Designing a minibinder against a DcrB-related protein

The binder covered a face of a DcrB-related protein from Enterobacteriaceae made up of several strands, a neighbouring helix and adjoining loops. The surface mixed hydrophobic side chains with serine, threonine, glutamine and arginine.

Target sequence: MNAIYRMNEGHLVLTGEDWLDCTMQVVRNTRTHTSLVITRAFIPEGRTFDDELAFQWAQVSAQIDNFKQTPPVVLTLPLLPDCPARETAATYLREPHFCCQRQLAVLLPERRLLMLTCTVLNAFSEEDERFWQQVKNTLDRD

Starting binder, 82 residues: MSLMEQFRELFRKGEAVKFVKLLAEAIEKEELTKEDVEEIELYLPIVLSEIAVNADDDDEEFEFVIGKALELFAVLKLYKNN

None of these binders was made or assayed, so all structures and outcomes are computed predictions. Each step applied replacements to the parent sequence, meaning the best design up to that point.

1. Changing leucine 42 to aspartate and aspartate 57 to valine gave a poorer predicted binder, and the parent sequence stayed. Binder position 42, in helix 3, still lay against target Gln56 and Gln59, but now carried a charge. Loop position 57 traded its salt bridge with target Arg28 for a backbone hydrogen bond, although binder Asp59 took over the pairing. Either replacement could have been responsible.

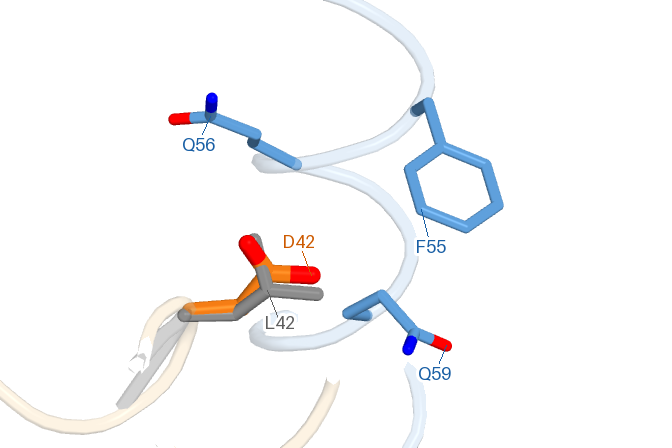
Leucine 42 to aspartate beside target Phe55, Gln56 and Gln59, with the old side chain gray, the new one orange and target residues blue. Only one of the repeated predictions is pictured each time, with dashes for its possible hydrogen bonds; the text follows the consensus of the predictions, so the two can differ.

2. Alanine 55 to methionine left predicted affinity about level and was not kept. This loop residue hydrogen-bonded to target Arg28 through its backbone, which either side chain allowed.

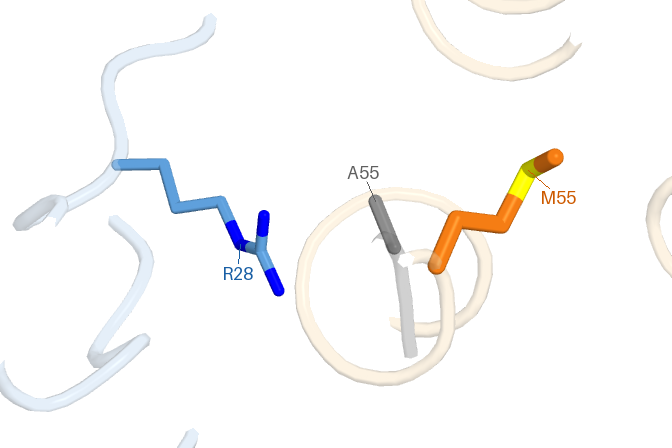
Alanine 55 to methionine beside target Arg28.

3. With serine 49 to aspartate, predicted affinity fell, so serine stayed. The aspartate, in helix 3, kept serine's hydrogen bond to target Thr119 and added one to target Ser35. It also touched target Val37, which binder Leu48 no longer reached. Partly burying a carboxylate against the strands may have cost more than the added bond returned.

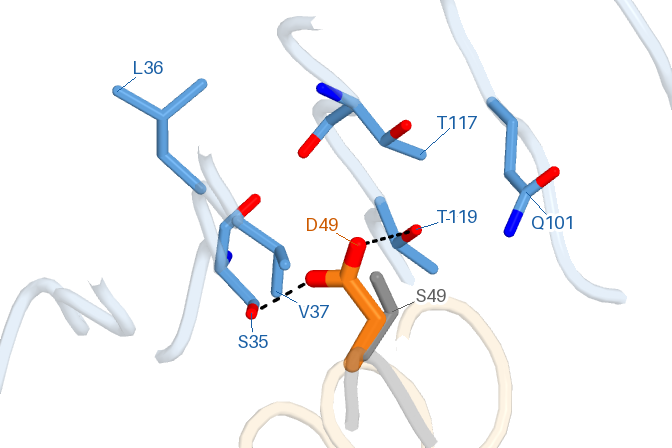
Serine 49 to aspartate near target Ser35, Val37, Gln101 and Thr119.

4. Phenylalanine 11 to leucine with leucine 70 to lysine made a better predicted binder, which became the parent sequence. In helix 1, Leu11 lost target Val60 but retained Gln63, Ile64 and a backbone hydrogen bond to Arg94. In helix 4, Lys70 rested on target Met24 as leucine had. Binder Tyr43 and Ile46 now covered target Val60, and binder Phe62 met target Arg28. This repacking may have helped, but neither replacement was tried alone.

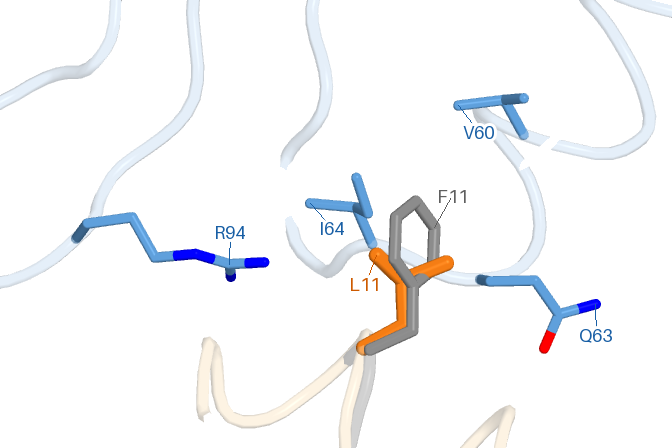
Phenylalanine 11 to leucine among target Val60, Gln63, Ile64 and Arg94.

5. Arginine 12 to tyrosine and lysine 70 to valine lowered predicted affinity and were dropped. In the parent sequence, binder Arg12 formed a salt bridge with target Asp65, whereas tyrosine offered a hydrogen bond without the opposite charge. Val70 still touched target Met24. The lost charge pair was a plausible cause, though the valine may have contributed.

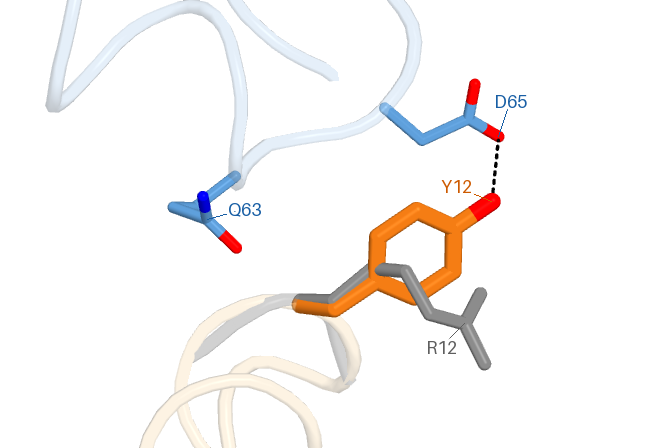
Arginine 12 to tyrosine beside target Gln63 and Asp65.

6. Predicted affinity rose with phenylalanine 73 to tyrosine, which was carried forward. The phenylalanine, in helix 4, had contacted only target Met24. Tyrosine also reached target Cys22, Thr23 and Thr39, and hydrogen-bonded to the backbone of Arg40. The added hydroxyl probably anchored the ring by finding a polar partner beside its hydrophobic contact.

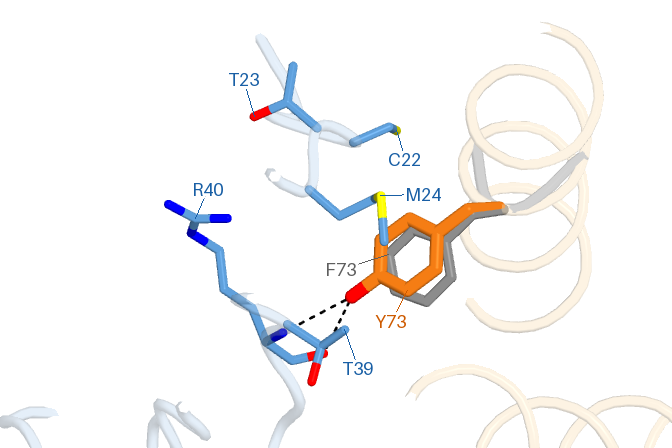
Phenylalanine 73 to tyrosine with target Cys22, Thr23, Met24, Thr39 and Arg40.

7. Alanine 69 to aspartate plus tyrosine 73 to valine produced a poorer predicted binder and was discarded. Position 69 had no stable contact in either form. Val73 lost the tyrosine's interactions, and binder Lys77 let go of target Cys22 and the Arg40 backbone. Removing the ring seemed the likelier cause, although aspartate can also destabilize a helix.

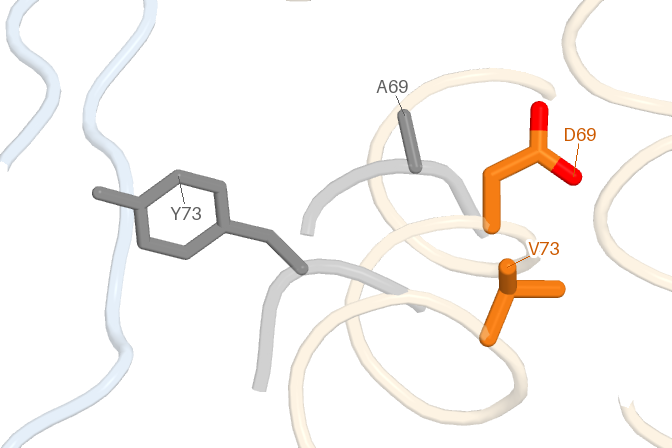
Tyrosine 73 to valine and alanine 69 to aspartate, with the old binder overlaid on the new pose and no target residue near enough to draw.

8. Glutamate 39 to lysine, leucine 42 to serine and glutamate 50 to arginine made predicted affinity fall sharply, and none was kept. Binder Glu50 had formed a hydrogen bond with target Tyr92 and a salt bridge with target Arg94. Arginine lost both and put a positive charge beside Arg94. Lys39 newly touched target Gln59, while Ser42 stayed against target Gln56 and Gln59. Repulsion at position 50 was the most natural explanation, but it was not isolated.

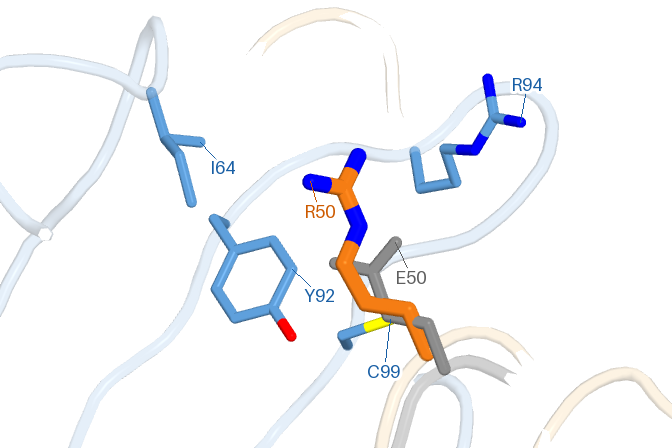
Glutamate 50 to arginine near target Ile64, Tyr92, Arg94 and Cys99.

9. Aspartate 58 to asparagine made little difference to predicted affinity, and the parent sequence stood. Neither side chain at this loop position engaged the target steadily.

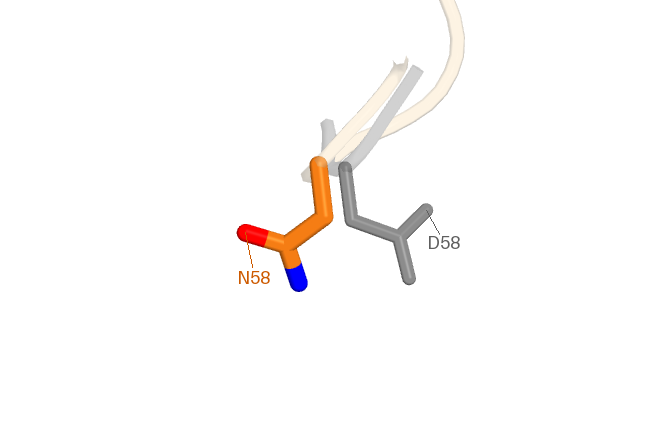
Aspartate 58 to asparagine, with no target residue in drawing range.

10. Alanine 52 to tyrosine yielded a far poorer predicted binder and was rejected. The backbone hydrogen bond from this helix 3 position to target Arg28 survived, and the ring added contacts with target Val26, Arg28 and Ser35. However, binder Leu48 lost target Val26. The ring probably crowded a spot where the helix lay close to the strands, so extra contact did not mean a better fit.

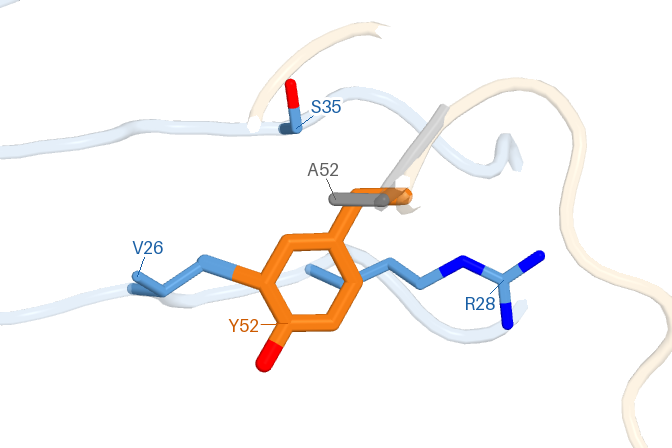
Alanine 52 to tyrosine beside target Val26, Arg28 and Ser35.

11. After isoleucine 51 to leucine, predicted affinity held steady, and isoleucine was retained. Although in helix 3, neither residue made lasting contact with the target.

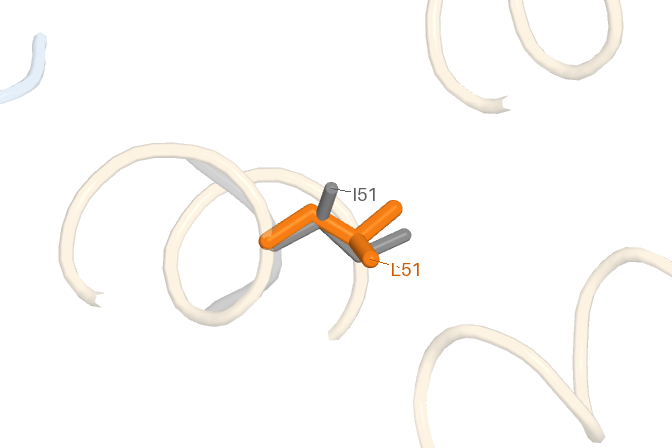
Isoleucine 51 to leucine, with no target residue close enough to show.

12. Predicted affinity fell with valine 53 to phenylalanine and aspartate 56 to glutamine, so both were dropped. Phe53 kept target Thr119 and Leu121 but exchanged Val120 for Cys99, and Gln56 lost a glancing contact with target Arg28. Binder Pro45 and Ile46 also changed partners, suggesting that the larger ring shifted helix 3, though the loop replacement could have mattered too.

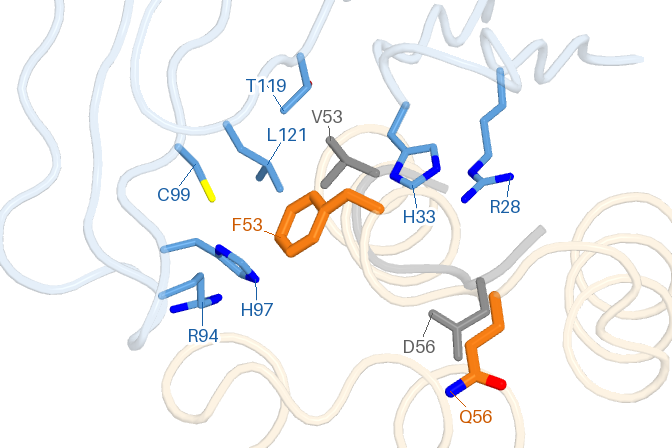
Valine 53 to phenylalanine and aspartate 56 to glutamine near target Arg28, Cys99, Thr119 and Leu121.

13. Leucine 48 to alanine, alanine 55 to methionine and alanine 74 to proline gave a comparable predicted binder, which was not adopted. In helix 3, Ala48 kept target Met24 but lost Val26 and Val37. Met55 preserved the backbone bond to target Arg28, and Pro74 settled on target Cys22, which alanine had only grazed. Binder Ser49 switched its hydrogen bond from target Thr119 to Gln101. Gains and losses may have cancelled.

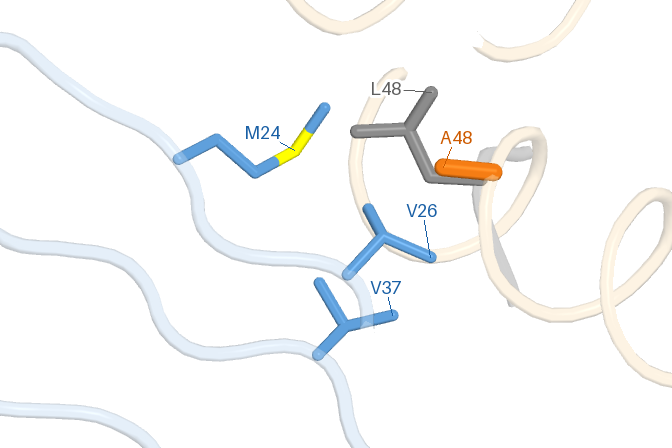
Leucine 48 to alanine beside target Met24, Val26 and Val37.

14. Isoleucine 40 to leucine, leucine 48 to alanine and alanine 55 to methionine raised predicted affinity, and all entered the parent sequence. Position 40 had no stable target contact before or after. Ala48, Met55 and Ser49 behaved as in step 13, binder Pro45 reached target Met24, and binder Tyr43 gained a hydrogen bond to target Gln63. This design differed from step 13 only in having Leu40 and lacking Pro74. Leucine may have helped indirectly, or a proline within helix 4 may have masked a benefit; the contacts did not settle which.

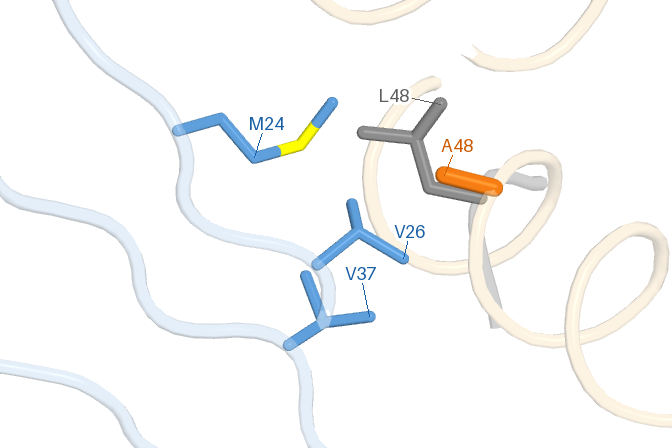
Leucine 48 to alanine, shown with target Met24, Val26 and Val37.

15. Lysine 21 to glutamate with aspartate 58 to asparagine scarcely moved predicted affinity, and neither was kept. These positions, in helix 2 and the loop, made no steady contact, although binder Tyr73 lost its hydrogen bond to the target Arg40 backbone.

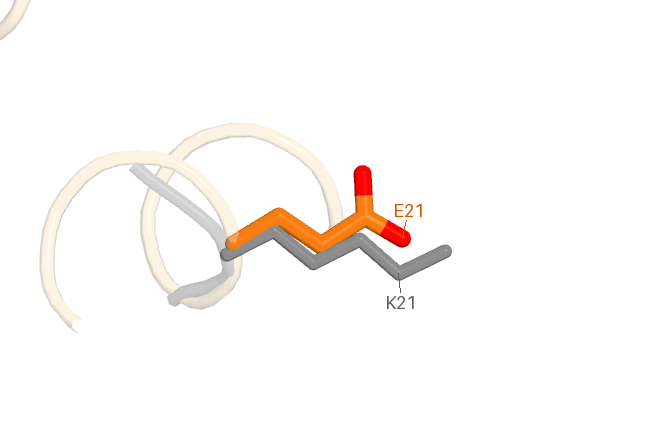
Lysine 21 to glutamate, with no target residue near enough to draw.

16. Isoleucine 51 to leucine, tried on the newer parent sequence, again left predicted affinity about the same and was set aside. The position still lacked a stable contact. Binder Ser49 lost target Gln101 and binder Val53 lost target Val120, at no evident cost.

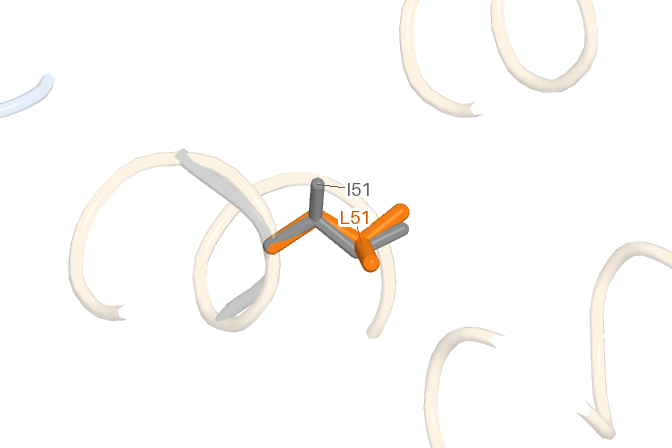
Isoleucine 51 to leucine, with no target residue in drawing range.

17. Methionine 55 to serine and tyrosine 73 to valine resulted in a poorer predicted binder, leaving the parent sequence unchanged. Ser55 lost the backbone bond to target Arg28 and only brushed Arg28 and His33. Val73 kept target Met24 but lost Thr23, Thr39 and the bond to Arg40. This echoed step 7, although valine was never tried alone.

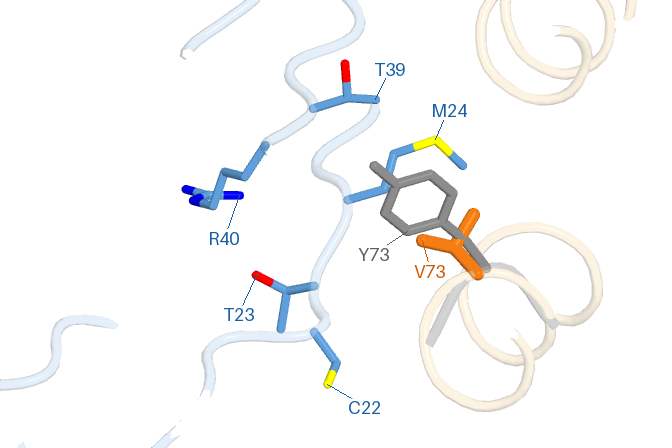
Tyrosine 73 to valine with target Cys22, Thr23, Met24, Thr39 and Arg40.

The best design came from step 14 and was a far better predicted binder than the start. It carried phenylalanine 11 to leucine, isoleucine 40 to leucine, leucine 48 to alanine, alanine 55 to methionine, leucine 70 to lysine and phenylalanine 73 to tyrosine.

Final sequence: MSLMEQFRELLRKGEAVKFVKLLAEAIEKEELTKEDVEELELYLPIVASEIAVNMDDDDEEFEFVIGKAKELYAVLKLYKNN

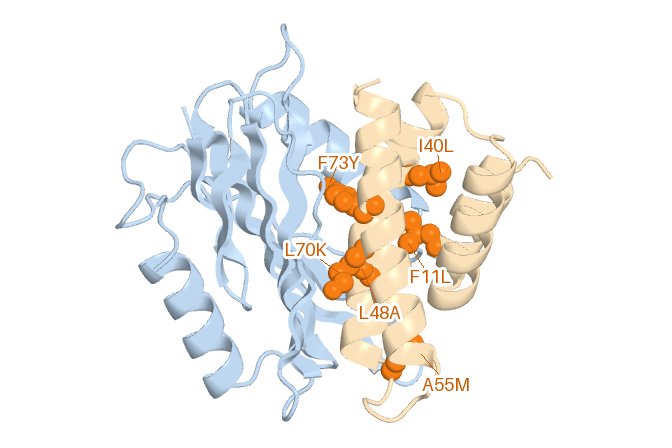
The final complex, with the target pale blue, the binder pale orange and side chains that differ from the start as orange spheres.

Along binder helix 3, the predictions favored an acidic Glu50 facing target Tyr92 and Arg94, and compact, uncharged Ser49, Ala52 and Val53 against the strands. Binder Leu11, Leu42, Tyr43 and Ile46 supplied hydrophobic and aromatic cover for the target helix, while binder Arg12 and Asp57 paired with target Asp65 and Arg28, respectively. In helix 4, the predictions favored tyrosine at position 73, with a ring for target Met24 and a hydroxyl for the Arg40 backbone; this was the only gain traced to a single replacement. They argued against aspartate at binder position 49 and a bulky ring at 52. With less certainty, because other replacements came along, they also disfavored a positive charge at 50, small polar residues at 42, phenylalanine at 53, valine at 73, and removing the charge at 12 or 57.